# Recognizing a VOC family protein with a nanobody

A surface that mixes hydrophobic side chains with charges poses a double problem: a binder must cover the nonpolar atoms while leaving the polar groups paired or in water. Here that surface is formed by helices and loops of a bacterial VOC family protein, and the binder is a 113-residue nanobody.

Target sequence: MTIINPINYDQIDHVVLRARDIDIMLTFYRDVLGCEVVKHNEPMGLYHLRAGSSMIDLVDMNGKLGPDGGAAPGLEGHNMDHFALRLTRFDGPALQAWFSQQGVEVGGEVQRFGAKGDGPSMYLNDPEGNRLELKGPEKIAT

Starting nanobody: EVQLVESGGGVVQPGGSLRLSCVASRILVSLVNMAWYRQTPGNQRDWLATILTGGGLLYADSVKGRFTVSRDNAKNTVYLQMNSLRPEDTALYYCRDLVYDYWGQGTLVTVSS

A model of the two together, with the target as the first chain:
Amino acid sequence: MTIINPINYDQIDHVVLRARDIDIMLTFYRDVLGCEVVKHNEPMGLYHLRAGSSMIDLVDMNGKLGPDGGAAPGLEGHNMDHFALRLTRFDGPALQAWFSQQGVEVGGEVQRFGAKGDGPSMYLNDPEGNRLELKGPEKIAT
Amino acid sequence: EVQLVESGGGVVQPGGSLRLSCVASRILVSLVNMAWYRQTPGNQRDWLATILTGGGLLYADSVKGRFTVSRDNAKNTVYLQMNSLRPEDTALYYCRDLVYDYWGQGTLVTVSS
């Protein structure tokens, strides 16, 4: 009997970032990016933030889980190269205006390939230098 | 090596105001995110406020509306304006560079009646 690969993907459910300062990171993701804190595990120092149908988790480096990843993330070792958050609508001028109001530097609109094809994107960094991409839905060239 | 030097601490009555300064050397405050923290004896340092390279301001809930962080790029200095001070604001106040992770030595603020 041959075992068929039983893995049936839907989507990336969440990513987990290690935070050198959890309060700064929570404030940015909640107030600037509009994520909702839906759960926290205070003993472990773990916060769960909703970003649409997916989640971003933040691990407080000073909490119980923090040491498990070794040295804190920074210039010598990043959490990752970047991650992308898909927006249901992408309005480049409106995003530029919002981030300008919030004092957050953002890149210009560029086209990028992603899980649902090519679409507009805009890059920024969070307060601890993690690189983020805001990815819009596919634009029809016609 | 990067140095951050806080100043402006002192003794003030409740309801008073103080402005703290953080002068940086060997790093440009305009090119890094800068933050203010405070510490009471026996406790971890608490984050108060951050100024982002793009000028954005983030505040802890405990100080929103009372404290303001600002930056003067020409003087390579970051400020913390503290208004409506309370006895619980008594602490050692530090500035921090969030990119290279340098700390200042701290400046003491005492709020007493």

Numbering runs sequentially along each chain, without antibody conventions. All structures are computed, so every effect on binding is a prediction rather than a measurement.

Initially, the binder's framework Trp47 lies against the target's helical Asp23, Ile24 and Thr27, and framework Tyr37 hydrogen-bonds to target Asp21. Binder loops CDR1 and CDR2 reach target Pro127, CDR2 also meets target Gly103 and Glu105, and CDR3 meets target Arg20 and Leu75. Each variant alters the running best at several binder positions, so individual contributions can only be inferred.

## Asn33Val/Gly54Ala/Val99Lys

This variant is predicted to improve binding and becomes the running best. In CDR1, Val33 trades a hydrogen bond to the backbone of target Pro127 for nonpolar contact with that residue. In CDR2, Ala54 rests against target Val104 and Glu105, where glycine made little contact, while CDR3 Lys99 keeps the contact with target Leu75. Binder Arg96 gains a salt bridge to target Asp21, and binder Thr53 loses its hydrogen bond to target Glu105. Closer packing and the new ion pair plausibly outweigh the lost bonds.

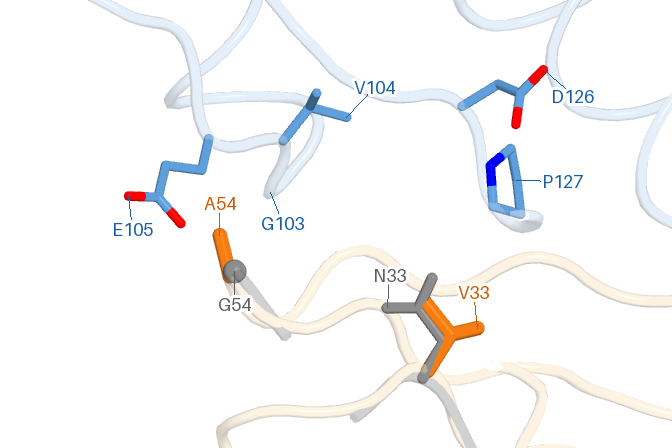
Gly54Ala and Asn33Val beside target Val104, Glu105 and Pro127, with old side chains gray, new ones orange and target residues blue. Dashes in these pictures mark polar contacts in a single prediction; the discussion ignores those that don't recur across predictions.

## Leu28Ser/Val32Ile/Asp101Glu

These mutations are expected to enhance affinity, and all are carried forward. CDR1 positions 28 and 32 make no lasting target contact before or after. In CDR3, Glu101 keeps aspartate's salt bridge to target Arg20 and also lies against that side chain. Its extra methylene may provide a more comfortable reach, though indirect effects from CDR1 remain possible.

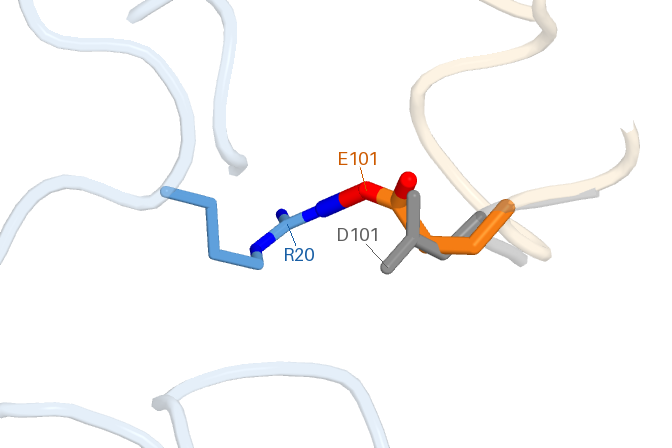
Asp101Glu beside target Arg20.

## Leu52Asp/Gly55Asn/Arg96Phe

The combination is predicted to impair binding severely and is discarded. No reliable binding mode emerges. Asp52 puts a charge where CDR2 leucine covered target Pro127, and Phe96 cannot form arginine's salt bridge to target Asp21. Either could be costly, as could enlarging binder Gly55 near target Gly103.

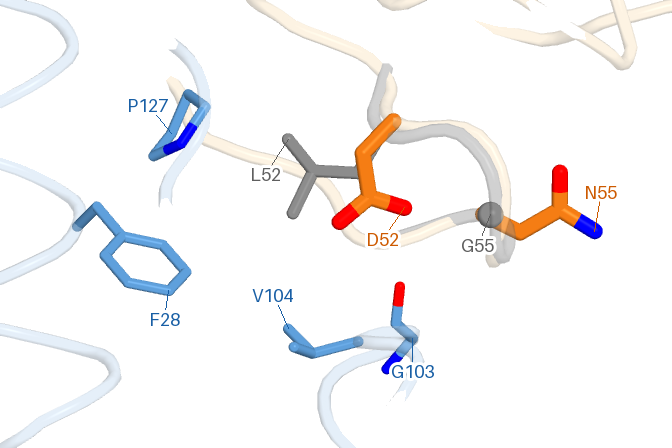
Leu52Asp and Gly55Asn laid onto the earlier design's pose, near target Phe28, Gly103 and Pro127.

## Ala54Val/Gly56Ala/Tyr59His

This CDR2 variant is expected to reduce affinity sharply, leaving the running best unchanged. Its placement on the target is uncertain. Binder Gly56 had made a backbone hydrogen bond with target Gly103, and a methyl group here, or branching at position 54, may disturb that close approach. Binder Tyr59 had only grazed target Thr27.

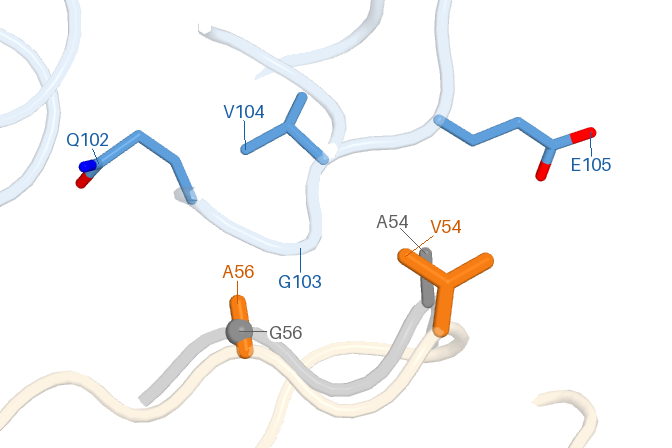
Ala54Val and Gly56Ala near target Gly103, Val104 and Glu105.

## Gly55Tyr/Gly56Ser/Arg96Tyr

Predicted to impair binding greatly, this variant is also dropped. It has no dependable modeled complex. Glycine permits backbone angles that other residues resist, so replacing both may reshape CDR2 beside target Gly103. Binder Tyr96 also removes the positive partner of target Asp21.

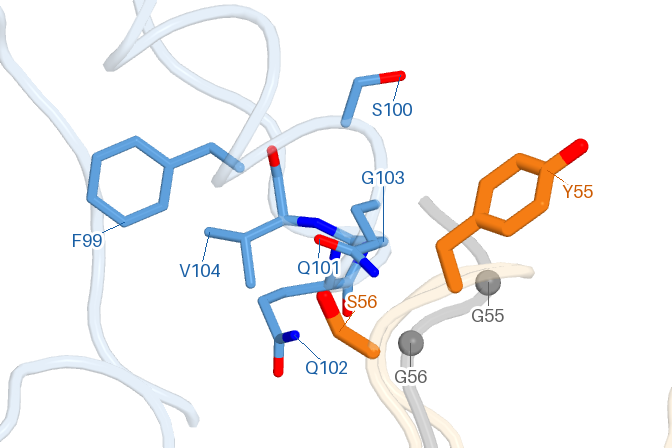
Gly56Ser and Gly55Tyr superimposed on the earlier design's pose, near target Gln102, Gly103 and Val104.

## Ala54Gly/Gly56Asp/Glu101Asp

These changes are expected to reduce affinity markedly and are not kept. The interface cannot be placed with confidence. Binder positions 54 and 101 revert to shorter residues, presumably weakening contact with target Val104 and Arg20, while Asp56 adds bulk and charge where the backbones met.

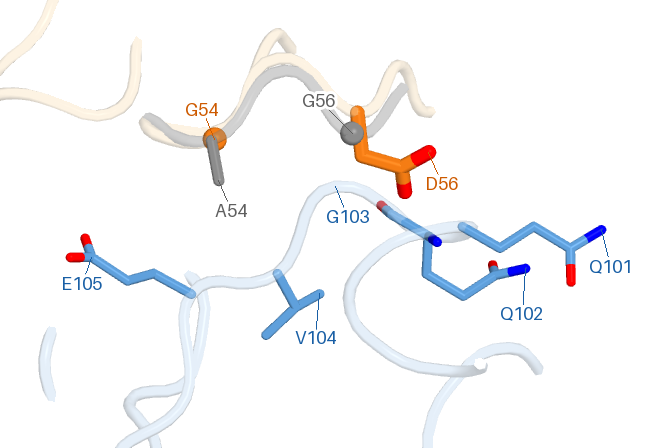
Gly56Asp and Ala54Gly near target Gln102, Gly103, Val104 and Glu105.

## Leu52Phe/Ala54Leu/Glu101Asp

The running best stands, as this variant is predicted to impair binding heavily. No trustworthy arrangement is found. Phe52 and Leu54 preserve CDR2's hydrophobic character but may crowd target Pro127 and Val104, while binder Asp101 has less reach toward target Arg20.

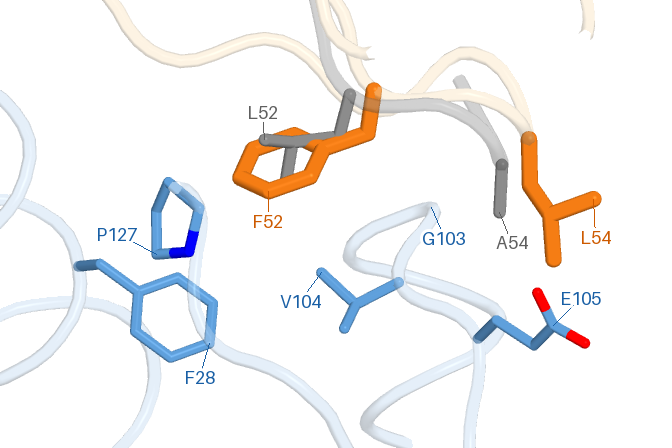
Leu52Phe and Ala54Leu near target Phe28, Val104, Glu105 and Pro127.

## Ala54Ile/Tyr59Phe/Arg96Thr

This set is expected to reduce affinity steeply and is rejected. Without a credible complex, the cause is open. Binder Ile54 may be too bulky beside target Val104, and binder Thr96 cannot form an ion pair with target Asp21. Phe59 merely removes a hydroxyl at the interface's edge.

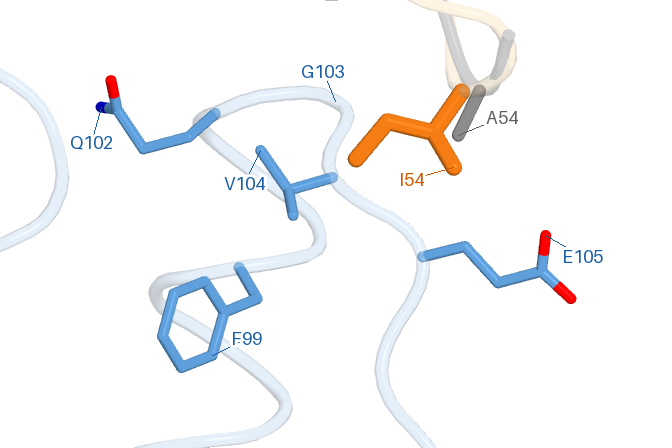
Ala54Ile laid onto the earlier design's pose, near target Gly103, Val104 and Glu105.

## Val33Asn/Ala54Gly/Glu101Asp

These reversions are predicted to impair binding, so the running best is retained. Binder Asn33 regains its hydrogen bond to the backbone of target Pro127, which valine was only brushing. Binder Thr53 and Gly55 bond to target Glu105 and Gly103, respectively. However, binder Gly54 gives up alanine's packing, and Asp101 loses the salt bridge to target Arg20. The added hydrogen bonds apparently do not compensate.

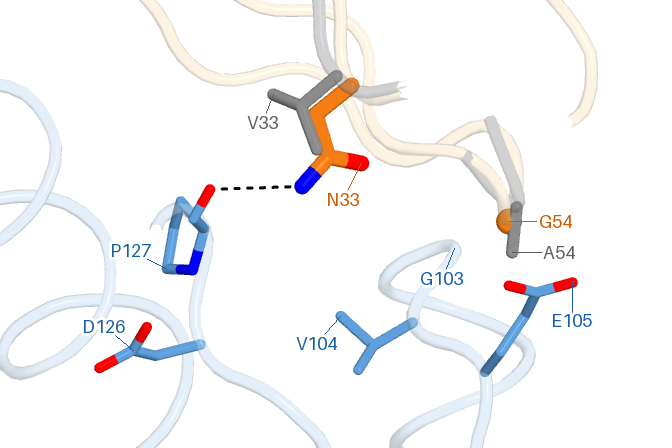
Ala54Gly and Val33Asn beside target Val104, Glu105 and Pro127.

## Val33Leu/Thr53Lys/Ala54His

This variant is expected to reduce affinity substantially and is set aside. Binder Leu33 covers target Pro127, and His54 hydrogen-bonds to target Glu105 but leaves Val104. Binder Lys53 finds no steady partner, despite the nearby acid. Binder Asp61 and Lys64 gain salt bridges to target Arg30 and Asp31, while binder Tyr37 and Glu101 stop packing against target Asp21 and Arg20. These distant changes suggest that the whole nanobody shifts.

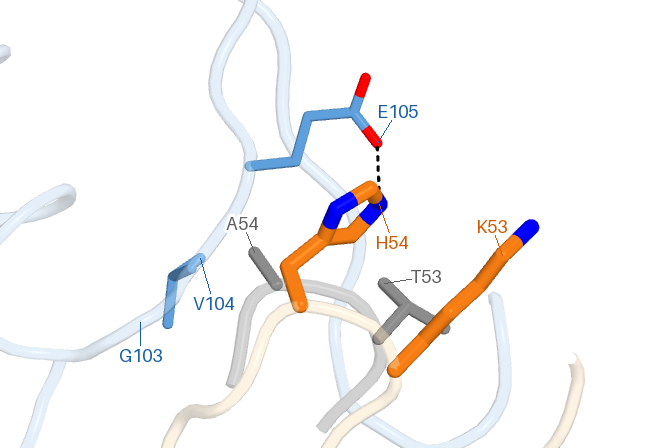
Ala54His and Thr53Lys near target Gly103, Val104 and Glu105.

## Thr50Met/Arg96Lys/Leu98Lys

The trio is predicted to impair binding and is not adopted. CDR2 Met50 reaches target Ile24 and Pro127, and binder Leu58 picks up target Val32. Binder Lys96 preserves the salt bridge to target Asp21, and Lys98 pairs with target Asp21 and Glu128 while still touching Ile24. Yet leucine's backbone hydrogen bond to target Arg20 disappears, and binder Glu101 approaches the like-charged Asp21. Those costs, with the partial dehydration of lysine, may exceed the gains.

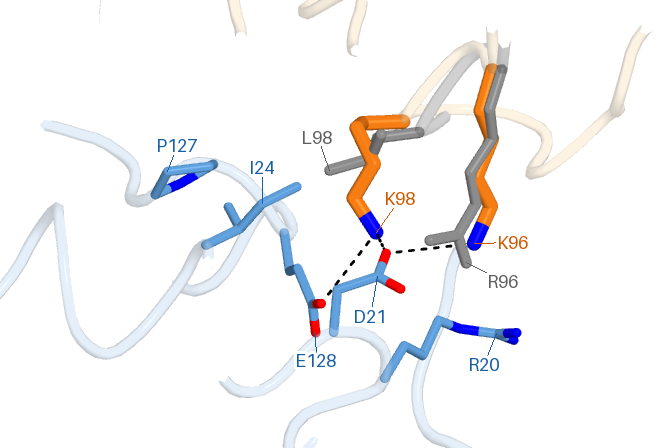
Leu98Lys and Arg96Lys among target Arg20, Asp21, Ile24 and Glu128.

## Ala54Leu/Leu57Ala/Glu101Asn

Expected to reduce affinity, this variant leaves the running best in place. Binder Leu54 contacts target Gly103 and Glu105 but loses Val104. Neutral Asn101 forfeits the salt bridge to target Arg20, a likely cost. CDR2 position 57 only skims target Gln102 with either side chain.

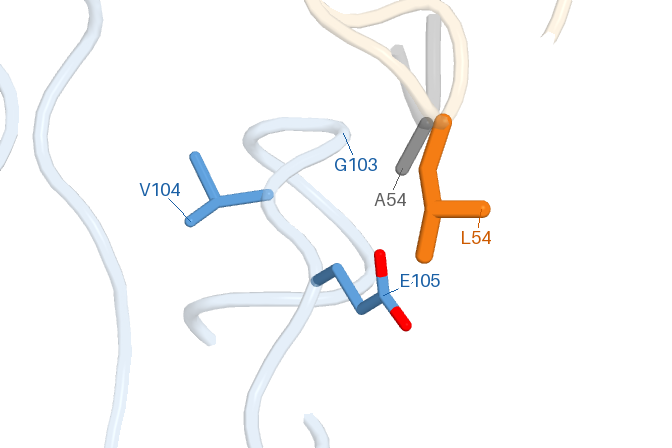
Ala54Leu beside target Gly103, Val104 and Glu105.

## Leu31Asn/Thr50Val/Leu57Ala

This variant is predicted to improve binding and becomes the running best. Binder Val50 settles against target Ile24, which threonine scarcely reached. Exchanging a hydroxyl for a methyl suits that hydrocarbon neighbor with little change in size. Neither Asn31 in CDR1 nor Ala57 in CDR2 holds a target contact, so any contribution from them is probably indirect. In this model, binder Leu52 and Leu58 also contact target Phe28.

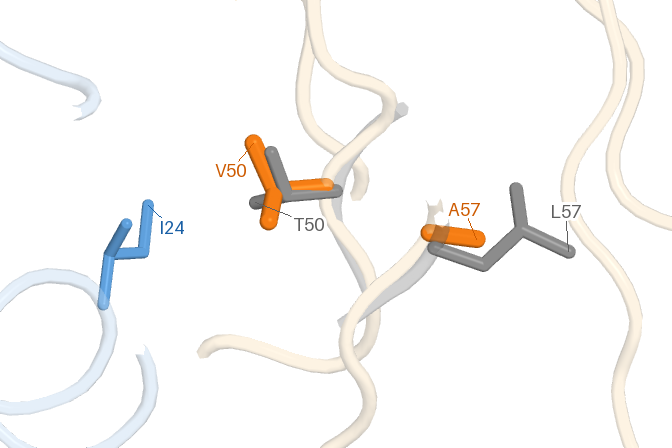
Thr50Val and Leu57Ala, with target Ile24.

## Val33Ile/Leu52Val/Tyr100Leu

These substitutions are expected to reduce affinity drastically and are discarded. Although chemically modest, they yield no convincing complex. Binder Val52 may be too short to span target Phe28 and Pro127, Ile33 adds bulk beside that proline, and Leu100 removes the ring that lay on target Leu75.

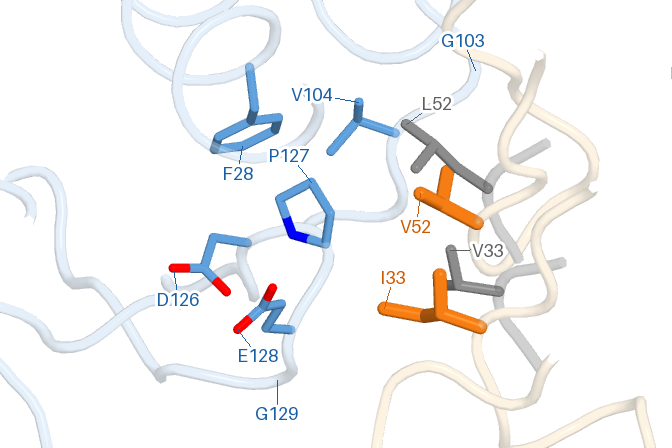
Leu52Val and Val33Ile near target Phe28, Val104 and Pro127.

## Val33Tyr/Leu52Ile/Leu58Phe

The running best holds, since these mutations are predicted to impair binding severely. The binding mode is unresolved. Binder Tyr33 and Phe58 introduce rings where smaller residues met target Pro127, Thr27 and Phe28, and Ile52 moves leucine's branch toward the backbone. Shape appears to matter beyond hydrophobicity.

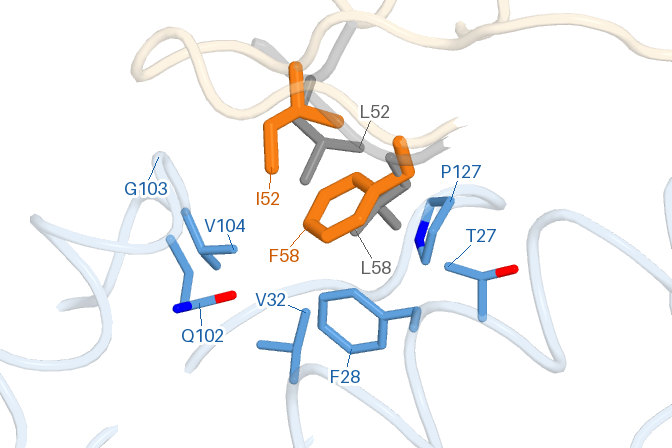
Leu58Phe and Leu52Ile near target Thr27, Phe28 and Pro127.

## Tyr59Ile/Leu98Tyr/Tyr100Arg

This variant is expected to reduce affinity greatly and is rejected. Binder Tyr98 keeps leucine's contacts and adds hydrogen bonds to target Asp21 and Glu128, and binder Lys64 pairs with target Asp31. But binder Arg100 abandons target Leu75, and Ile59 drifts from target Thr27. Binder Val33, Tyr37 and Leu52 lose packing on target Pro127, Asp21 and Phe28, respectively. The larger Tyr98 may gain its contacts by displacing others.

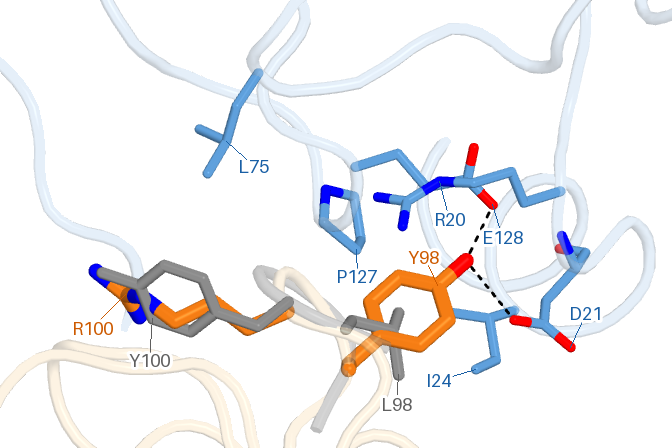
Leu98Tyr and Tyr100Arg, with target Asp21, Ile24, Leu75 and Glu128.

## Val33Asn/Val50Thr/Glu101Asp

Restoring these starting residues is predicted to impair binding strongly, and the running best stays. Binder Asn33 again bonds to the backbone of target Pro127, but Thr50 hardly reaches target Ile24, Asp101 loses target Arg20, and Leu52 leaves target Phe28. Binder Lys64 pairs with target Asp31 while nearing the like-charged Arg30. Polar gains again seem insufficient to offset lost packing and the broken ion pair.

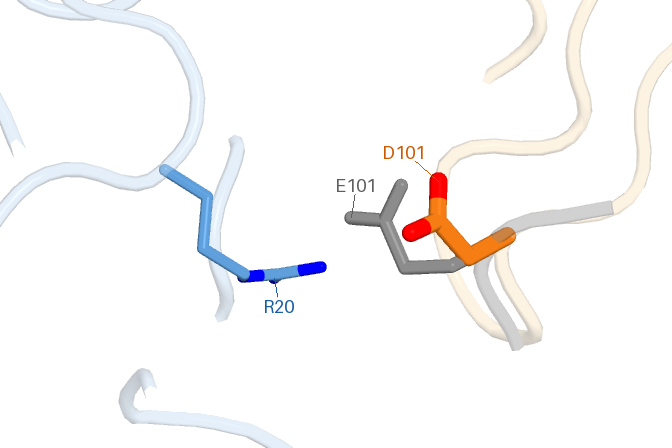
Glu101Asp near target Arg20.

## Leu52Trp/Gly55Tyr/Leu58Arg

This CDR2 variant is expected to reduce affinity sharply and is not kept. Binder Trp52 spreads across target Ile24, Thr27, Phe28, Val32, Val104 and Pro127. Binder Arg58 exchanges target Phe28 for polar contacts with Asp31 and Gln102. Binder Tyr55 and Thr53 bond to the target backbone at Gly103 and Glu105. Meanwhile, binder Trp47 loses target Thr27, and Ala54 loses its packing. Crowding is possible, but the contacts alone do not explain so large a decline.

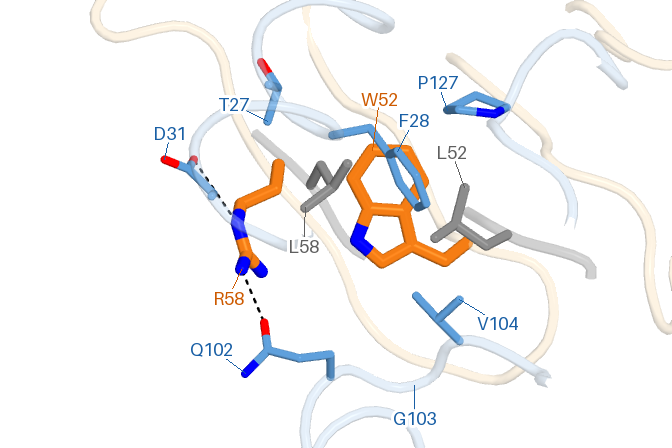
Leu52Trp and Leu58Arg among target Thr27, Phe28, Asp31, Gln102 and Pro127.

## What this target wants from a binder

The best design carries Leu28Ser/Leu31Asn/Val32Ile/Asn33Val/Thr50Val/Gly54Ala/Leu57Ala/Val99Lys/Asp101Glu. It is predicted to improve binding greatly over the start, with moderate confidence in its modeled interface.

Final nanobody: EVQLVESGGGVVQPGGSLRLSCVASRISVSNIVMAWYRQTPGNQRDWLAVILTAGGALYADSVKGRFTVSRDNAKNTVYLQMNSLRPEDTALYYCRDLKYEYWGQGTLVTVSS

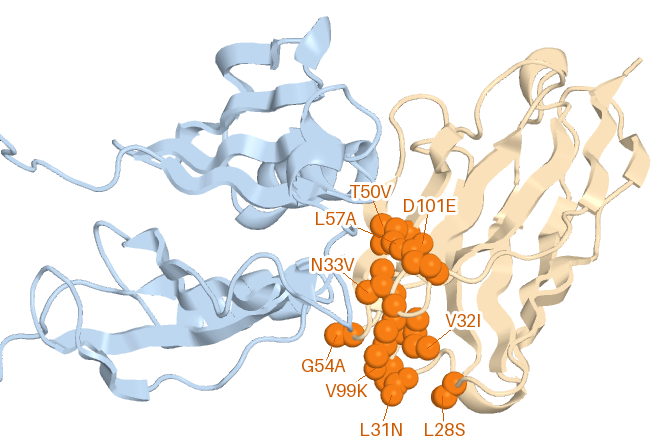
The final complex, with the target pale blue, the binder pale orange and side chains that differ from the start as orange spheres.

The predictions favor closely fitted nonpolar side chains: binder Val50 on target Ile24, Leu52 between target Phe28 and Pro127, Leu58 on target Thr27 and Phe28, and Val33 on target Pro127. They also favor a compact CDR2, with Ala54 against target residues 103 to 105, glycine at 55, and Gly56 bonding to the backbone of target Gly103. Framework Trp47 and Tyr37 support this interface but were never varied.

In CDR3, the preferred arrangement pairs Arg96 with target Asp21 and the longer acid, Glu101, with target Arg20. Binder Leu98 covers target Ile24 and bonds through its backbone to target Arg20, while Lys99 and Tyr100 lie on target Leu75.

The predictions argue against enlarging binder positions 52 and 54, replacing the glycines at 55 and 56, shortening or neutralizing Glu101, and trading fitted packing for extra polar contacts. Because the mutations came in groups, these preferences are firmer as a pattern than at any single position.